# Designing a minibinder against a group II intron maturase domain

The binder covers a largely helical surface of its target, a group II intron maturase-specific domain-containing protein from Bacilli. Hydrophobic side chains mix there with arginines and short loops. The binder has 94 residues and meets this surface with two helices. All structures and outcomes here come from a prediction model, so real binding may differ.

Target sequence: MYYRWIQYFGTGFIKRYIQNIESCLHRRMRQQILKRWKKCRTKIERLIALGLDLDSAKRIGFSRKKYWCLARTPELHRAITKEKLYQWGLVNLVALAERVYLTY

Starting binder: SSERKERLRELLRAINEPNQRLIRFILRKIKEVVEALEKSADKGGDRERKRLERRLLKLFELLEKVAEKMMRAFMRIIDFLEDVEDEEERSSHQ

Predicted starting complex, target first:
């Protein structure tokens, strides 16, 4: 990470860096959740239960792409939203950072 | 009602509570270092600025490690959360 940019971008750079950490965390979580469903049928069933249409769930469930790649797809974002992750109890890093940096 | 779902959320929050406190602490330290860098713009010289920059990078690395630890704790109980979500989805069929 190039710190010289902090002098150039200020607190906006700090916020973007924290947002990037959170985005990467969410992608890793989507990857890990998808990996836990071992069979294609299980993946499809769970994705439908999470609100995906059948065709989208089949595209993910039958995909030969690696889970890291699948985790960034629009289909996985629709099935496992950040709002669901927060509802399930995951920390909201950006909200915590906002309370620390942007309070008045 | 979603009493079981709320209990699982409370359990997850309790498991992650120490890590959330640590994250808030790290974020506050990051803010302090950034404020120090802003106040010492041209006054502190290169040695002081580089020292603060190294501390900031270490704080970001620590933040990433704690966030990863929280993710691993969350993943241990995700099956329970998925079961609760499946139960809720089934009872809300259109």
């Amino acid at each position: 990470m190039y710190y010289r940019w902090i002098q150039y971008f200020g607190t906006g750079f700090i916020k973007r860096y924290i947002q990037n950490i959170e985005s990467c965390l969410h992608r890793r979580m989507r990857q890990q959740i998808l990996k836990r469903w071992k069979k294609c049928r299980t993946k499809i069933e769970r994705l439908i239960a999470l609100g995906l249409d059948l065709d989208s769930a089949k595209r993910i469930g039958f995909s030969r792409k690696k889970y890291w790649c699948l985790a960034r797809t629009p289909e996985l974002h629709r099935a496992i939203t950040k709002e669901k992750l927060y509802q399930w109890g995951l920390v909201n890093l950006v909200a915590l950072a906002e309370r620390v940096y942007l309070t008045y | 009602s979603s009493e079981r779902k709320e209990r699982l959320r409370e359990l997850l929050r309790a498991i992650n509570e120490p890590n959330q406190r640590l994250i808030r602490f790290i974020l506050r330290k990051i803010k302090e270092v950034v404020e120090a860098l802003e106040k010492s713009a041209d006054k502190g010289g290169d040695r002081e600025r580089k020292r603060l920059e190294r501390r900031l990078l270490k704080l970001f690395e620590l933040l990433e490690k704690v966030a990863e630890k929280m993710m691993r704790a969350f993943m241990r109980i995700i099956d329970f959360l998925e079961d609760v979500e499946d139960e809720e989805e089934r009872s809300s069929h259109q």

Each design mutates the reference, the best binder so far, and is compared with it. Spelled-out residues are the binder's; three-letter names are the target's unless stated otherwise.

## Design 1: arginine 28 to lysine, methionine 75 to leucine

Problem: Arginine 28 (helix 1) grazes Val100. Methionine 75 (helix 2) packs against Gln32, Ile33 and Arg36. What do these conservative mutations do?

Solution: The design is neither a better nor a poorer predicted binder, so the reference stays. Lysine reaches Tyr104, while leucine trades Ile33 for Met29 and keeps a backbone hydrogen bond with Arg36. Similar chemistry probably allows similar packing.

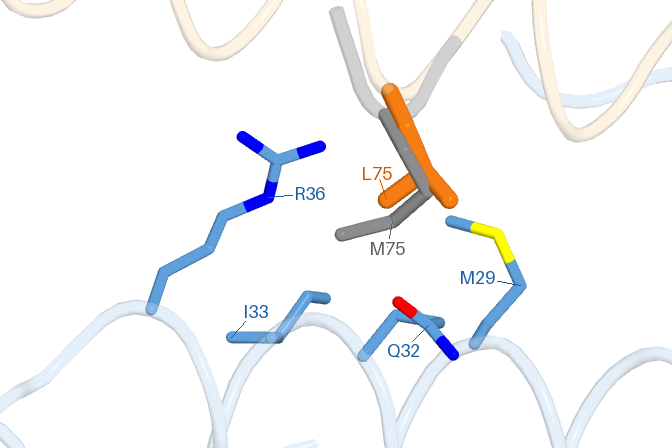
Methionine 75 (old, gray) to leucine (new, orange), with the target's Met29, Gln32, Ile33 and Arg36 in blue. Only one of the repeated predictions is pictured each time, with dashes for its possible hydrogen bonds; the text goes by what most predictions agree on, which may be fewer bonds.

## Design 2: leucine 63 to tryptophan, methionine 71 to isoleucine

Problem: On helix 2, leucine 63 brushes Ile18 and Ile21, and methionine 71 lies against Leu25, Arg28 and Met29. How do different hydrophobic shapes fare?

Solution: This is a far poorer predicted binder and is dropped. The model cannot place it reliably. Tryptophan may crowd the interface, or branched isoleucine may fit worse than flexible methionine.

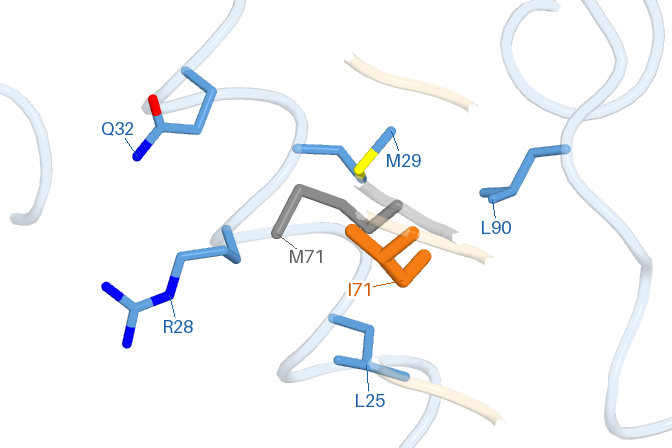
Methionine 71 to isoleucine, with Leu25, Arg28 and Met29.

## Design 3: lysine 31 to aspartate, leucine 37 to glutamate

Problem: On helix 1, lysine 31 hydrogen-bonds to the Val100 backbone and rests on Tyr101. Leucine 37 skims Gln7. What follows when both become acidic?

Solution: A far poorer predicted binder results, with no dependable pose, and the reference stands. Carboxylates may be costly beside this largely nonpolar surface, though either mutation could be responsible.

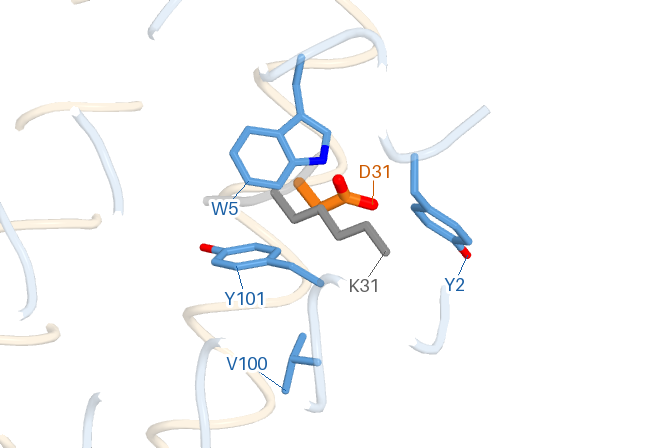
Lysine 31 to aspartate, with Val100 and Tyr101.

## Design 4: phenylalanine 60 to methionine, isoleucine 78 to methionine

Problem: On helix 2, phenylalanine 60 contacts Ile14 and Tyr17, and isoleucine 78 contacts Trp88. Can methionine stand in for both?

Solution: Predicted binding is about level, leaving the reference in place. The pose shifts: methionine 60 meets Tyr2 and Tyr17, with a backbone hydrogen bond to the latter, and methionine 78 keeps Trp88. Flexible hydrophobic chains seem able to adapt.

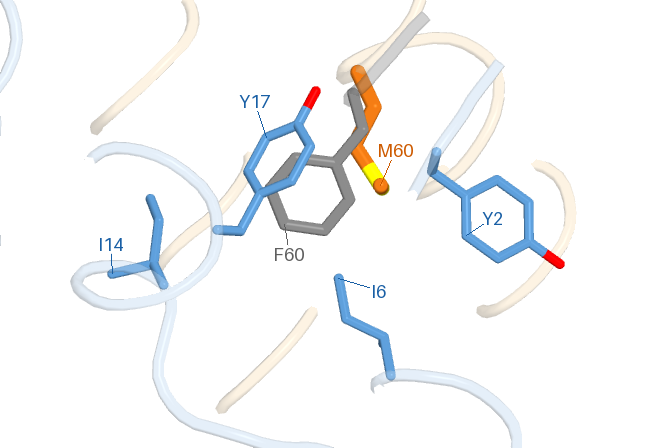
Phenylalanine 60 to methionine, with Tyr2, Ile14 and Tyr17.

## Design 5: leucine 57 to valine, glutamate 68 to aspartate

Problem: Leucine 57 touches Met1, and glutamate 68 forms a salt bridge with Arg28. What does shortening these helix 2 residues do?

Solution: The design is a comparable predicted binder and is not kept. Aspartate preserves the bridge. Valine makes no lasting contact, suggesting that Met1 contributes little.

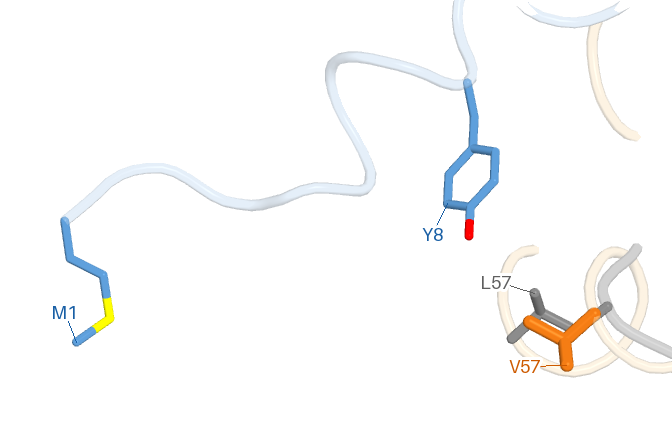
Leucine 57 to valine, with Met1 and Tyr8.

## Design 6: arginine 28 to tryptophan, leucine 37 to isoleucine

Problem: These helix 1 residues only graze Val100 and Gln7, respectively. How does the prediction respond?

Solution: It hardly moves, and the reference holds. Tryptophan settles against Val100, while isoleucine has no consistent partner. Both positions probably lie at the rim, where packing matters less.

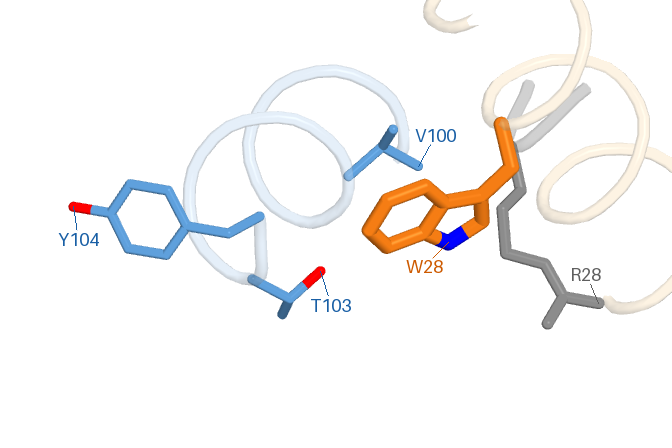
Arginine 28 to tryptophan, with Val100 and Tyr104.

## Design 7: leucine 37 to tryptophan, leucine 56 to arginine

Problem: Leucine 37 (helix 1) skims Gln7, and leucine 56 (helix 2) rests on Ile6. What do larger side chains bring?

Solution: They give an equivalent predicted binder, which is set aside. Tryptophan meets Trp5 and Phe9, and arginine also lies against Phe9. These contacts may merely offset the loss of Ile6.

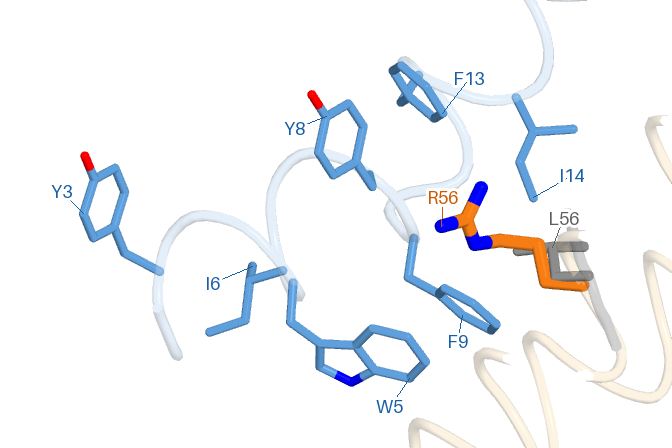
Leucine 56 to arginine, with Trp5, Ile6 and Phe9.

## Design 8: glutamate 38 to aspartate, glutamate 89 to aspartate

Problem: Glutamate 38 (helix 1) brushes Thr11, and glutamate 89 (helix 2) brushes Ala49. Does their length matter?

Solution: Predicted binding is essentially unchanged, as is the reference. Neither aspartate stays in contact, but charge is conserved and there was probably little to lose.

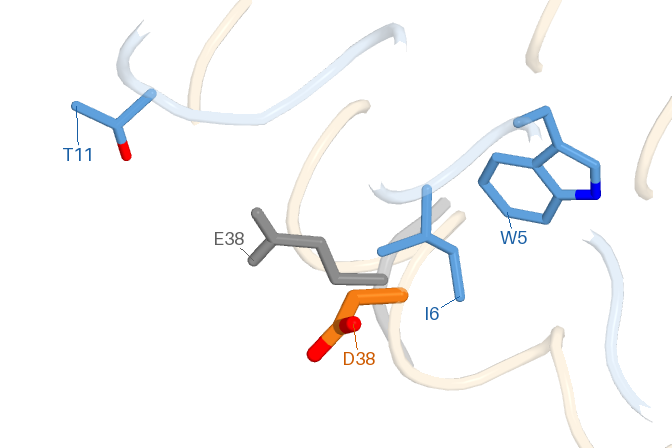
Glutamate 38 to aspartate, with Ile6 and Thr11.

## Design 9: leucine 27 to isoleucine, leucine 57 to phenylalanine

Problem: Leucine 27 (helix 1) nestles among Ile18, Leu96, Ala97 and Val100. Leucine 57 (helix 2) touches Met1. What does reshaping them do?

Solution: The design is a similar predicted binder and is not adopted. Isoleucine keeps the same hydrophobic partners, and phenylalanine finds Tyr2. Packing gained elsewhere may balance losses, including the hydrogen bond from the binder's Glu64 to Tyr17.

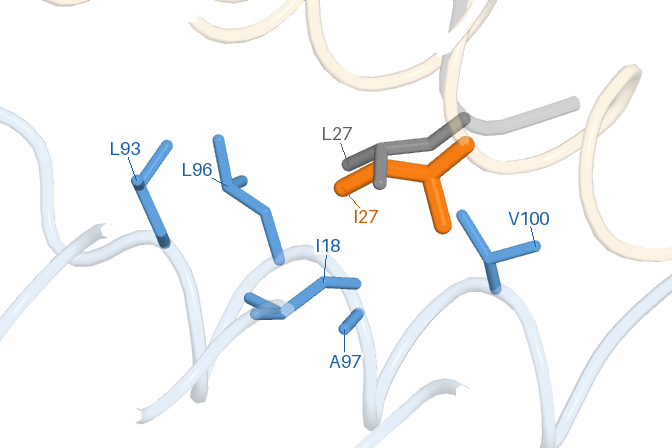
Leucine 27 to isoleucine, with Ile18, Leu96, Ala97 and Val100.

## Design 10: lysine 31 to glutamine, methionine 75 to glutamine

Problem: Lysine 31 engages the Val100 backbone and Tyr101; methionine 75 lies along Gln32, Ile33 and Arg36. How do neutral amides compare?

Solution: Neither a better nor a poorer predicted binder emerges, so the reference remains. Glutamine 31 keeps Tyr101 without the hydrogen bond, which therefore seems dispensable. Glutamine 75 touches Met29 and hydrogen-bonds to Gln32, perhaps compensating for lost packing.

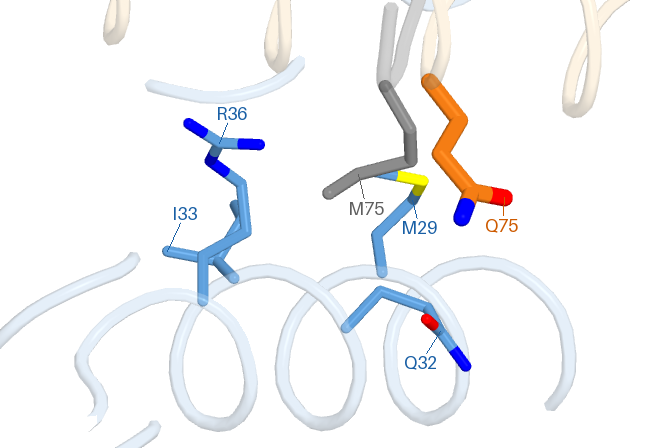
Methionine 75 to glutamine, with Met29, Gln32, Ile33 and Arg36.

## Design 11: glutamate 68 to arginine, phenylalanine 74 to tyrosine

Problem: On helix 2, glutamate 68 pairs with Arg28, and phenylalanine 74 sits among Met29, Trp88, Gly89 and Leu90. What do a reversed charge and an added hydroxyl do?

Solution: Predicted binding stays about even, and neither mutation is kept. Arginine loses the salt bridge and only grazes Leu25; tyrosine retains Met29 and Trp88. The bridge appears not to be essential.

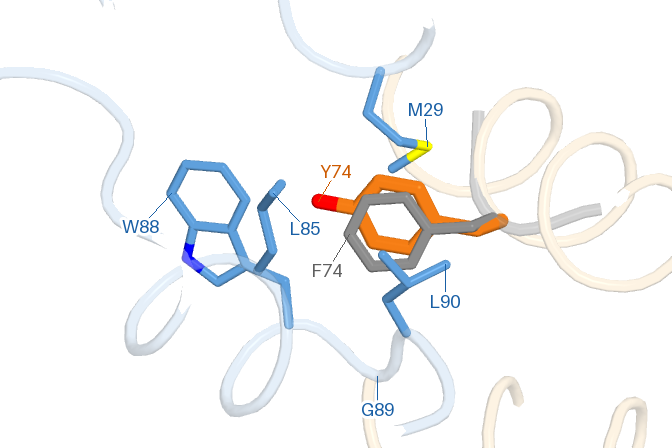
Phenylalanine 74 to tyrosine, with Met29, Trp88, Gly89 and Leu90.

## Design 12: asparagine 16 to glutamine, glutamate 82 to phenylalanine

Problem: Asparagine 16 (helix 1) brushes Gly89, and glutamate 82 (helix 2) lies against Trp37. What do a longer amide and a ring do here?

Solution: The design is a better predicted binder and becomes the reference. Glutamine still only brushes Gly89. Phenylalanine packs against Trp37, Arg46 and Trp88, with a backbone hydrogen bond to Arg46. A ring plausibly suits these tryptophans better than a carboxylate, though neither mutation is tested alone.

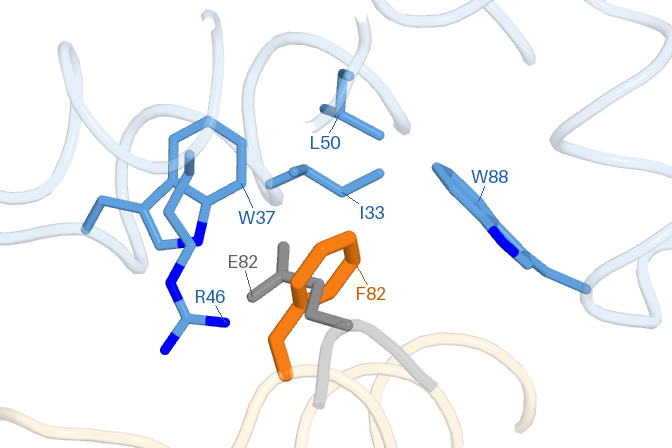
Glutamate 82 to phenylalanine, with Trp37, Arg46 and Trp88.

## Design 13: glutamine 20 to asparagine, leucine 27 to methionine

Problem: On helix 1, glutamine 20 rests on Val91, and leucine 27 fills the patch of Ile18, Leu96, Ala97 and Val100. How do close relatives fare?

Solution: They make a comparable predicted binder and are not carried forward. Asparagine keeps Val91, and methionine loses only Leu96. The patch seems to accept several aliphatic shapes.

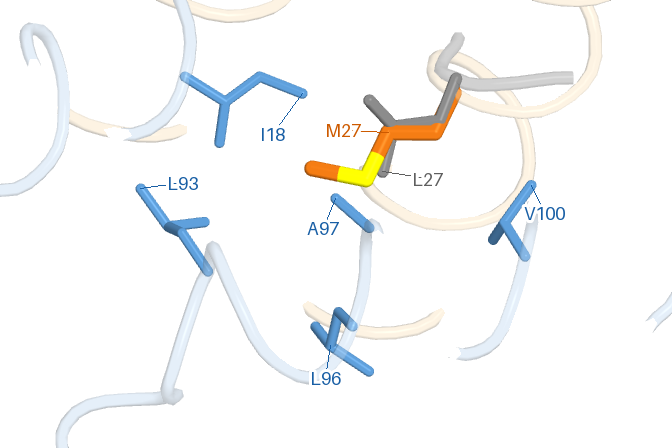
Leucine 27 to methionine, with Ile18, Leu96, Ala97 and Val100.

## Design 14: leucine 12 to glutamine, valine 34 to lysine

Problem: On helix 1, leucine 12 now skims Trp88 and Gly89, and valine 34 contacts Ile14. What happens when both turn polar?

Solution: The result is a better predicted binder, which takes over as the reference. Glutamine 12 packs against Trp88 and hydrogen-bonds to the backbone of Gln87 and Trp88, as leucine's side chain cannot. Lysine keeps Ile14, and the binder's Gln16 closes onto Gly89. The hydrogen bonds may explain the gain, but lysine could contribute.

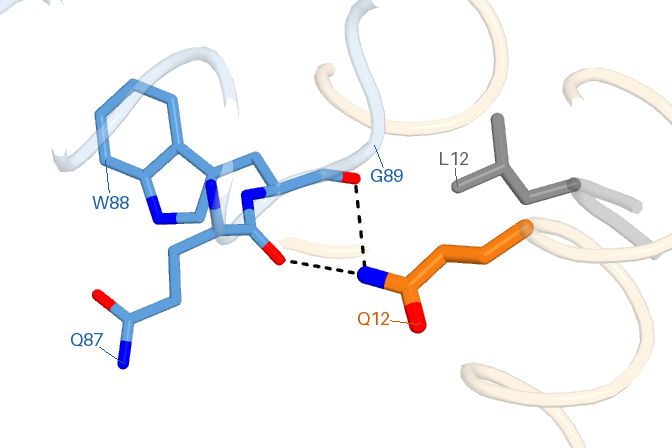
Leucine 12 to glutamine, with Gln87, Trp88 and Gly89.

## Design 15: glutamate 68 to tyrosine, isoleucine 78 to tryptophan

Problem: Glutamate 68 forms its salt bridge with Arg28, and isoleucine 78 contacts Ile33 and Trp88. What is the effect of large aromatics?

Solution: This poorer predicted binder is discarded. Tyrosine lies on Arg28 without the bridge, and tryptophan adds Arg36 and Trp37. However, the binder's Gln12 loses its bond to Gln87, its Gln16 leaves Gly89, and its Phe74 leaves Leu85. Since design 11 tolerates losing the bridge, crowding near Trp88 is a plausible cause.

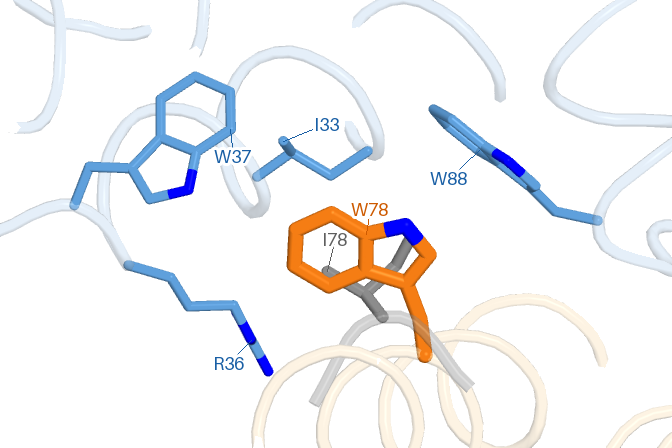
Isoleucine 78 to tryptophan, with Ile33, Arg36, Trp37 and Trp88.

## Design 16: glutamine 20 to serine, methionine 70 to phenylalanine

Problem: Glutamine 20 (helix 1) touches Val91 and Leu96; methionine 70 (helix 2) touches Leu90 and Val91. What if one shrinks and the other grows?

Solution: The design is about as good a predicted binder as the reference, which stays. Serine barely reaches Val91, and the binder's Gln12 loses its Gln87 bond. Phenylalanine keeps methionine's partners, perhaps preserving enough hydrophobic cover.

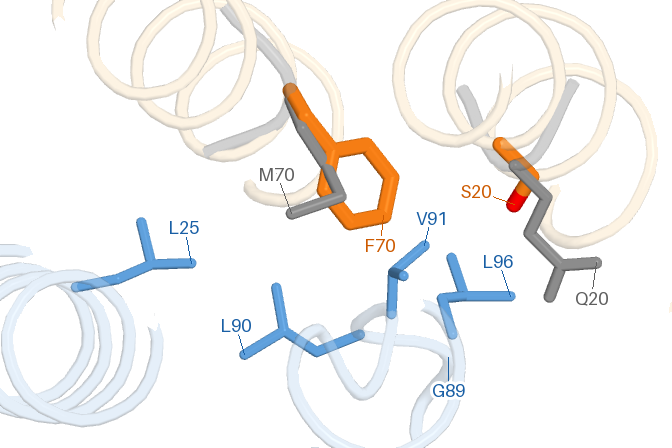
Methionine 70 to phenylalanine and glutamine 20 to serine, with Leu90, Val91 and Leu96.

## Design 17: glutamate 53 to alanine, leucine 56 to asparagine

Problem: Both helix 2 residues rest on Ile6. How do a smaller residue and an amide fare?

Solution: They yield a poorer predicted binder and are dropped. Alanine loses contact, and asparagine moves to Phe9. Despite some new packing, the binder's Phe60 leaves Ile14, its Met71 leaves Leu25, and its Glu68 bridge breaks. Design 7 tolerates arginine at 56, so trimming both supports together may be what unsettles the helix.

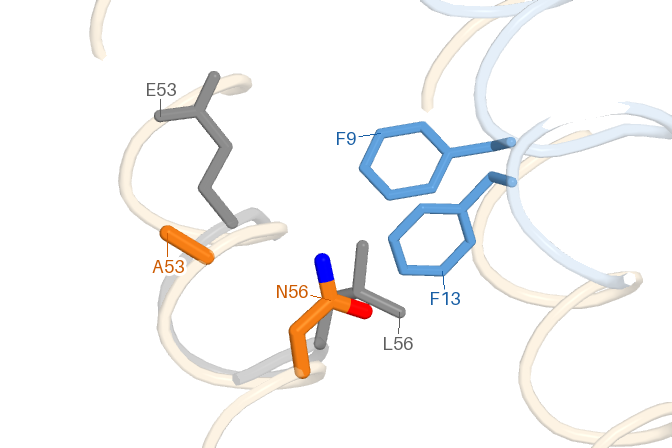
Leucine 56 to asparagine and glutamate 53 to alanine, with Phe9 and Phe13, the old binder overlaid on the new pose.

## Design 18: leucine 57 to arginine, phenylalanine 60 to methionine

Problem: Leucine 57 now contacts Tyr2, Tyr3 and Ile6, and phenylalanine 60 contacts Ile14 and Tyr17. What do a charge and a flexible chain do here?

Solution: Predicted binding is much the same, and the reference stands. Arginine has no steady partner, and methionine keeps only Tyr17. The contacts do not explain why these losses cost so little.

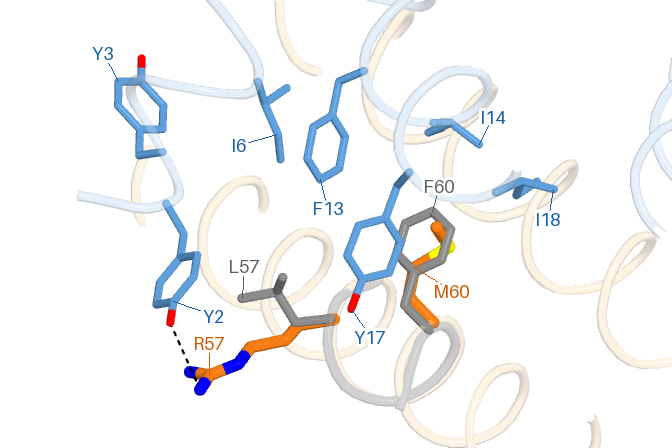
Phenylalanine 60 to methionine and leucine 57 to arginine, with Tyr2, Tyr3, Ile6, Ile14 and Tyr17.

## The final design

Design 14 is the best overall, a far better predicted binder than the start, with a confidently modelled interface. It carries leucine 12 to glutamine, asparagine 16 to glutamine, valine 34 to lysine and glutamate 82 to phenylalanine.

Final binder: SSERKERLRELQRAIQEPNQRLIRFILRKIKEVKEALEKSADKGGDRERKRLERRLLKLFELLEKVAEKMMRAFMRIIDFLFDVEDEEERSSHQ

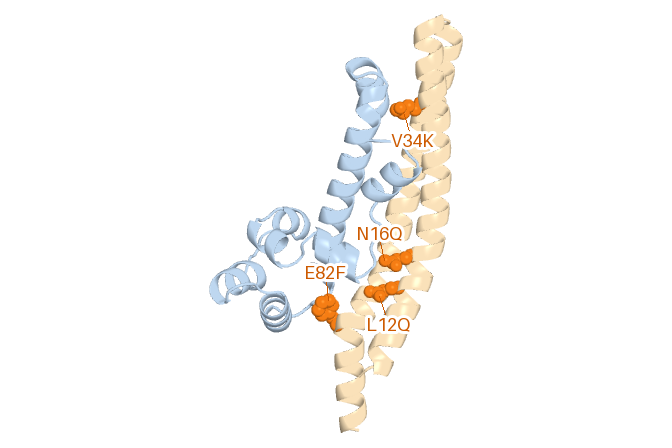
The final complex, target pale blue and binder pale orange, with side chains that differ from the start as orange spheres.

## What this target wants from a binder

The predictions favor a hydrophobic core. Binder positions 23 and 27 present aliphatic chains to the Leu96 patch, while 60, 70, 71, 74 and 78 cover Tyr17, Leu25, Met29 and the surface from Trp88 to Val91. Modest substitutions at 27, 60, 70, 74 and 78 are tolerated without predicted gain.

The predicted gains come with an aromatic ring at 82, between Trp37 and Arg46, and glutamines at 12 and 16, which in the final model hydrogen-bond to the backbone from Gln87 to Gly89. Lysine at 34 accompanies them, and no mutation's share is isolated. The binder's Asp79 and Asp86 pair with Arg36 and Arg46 but are untested, while positions 28 and 57 accept varied side chains.

The predictions argue against four pairings: tryptophan at 63 with isoleucine at 71, acids at 31 and 37, large aromatics at 68 and 78, and alanine at 53 with asparagine at 56.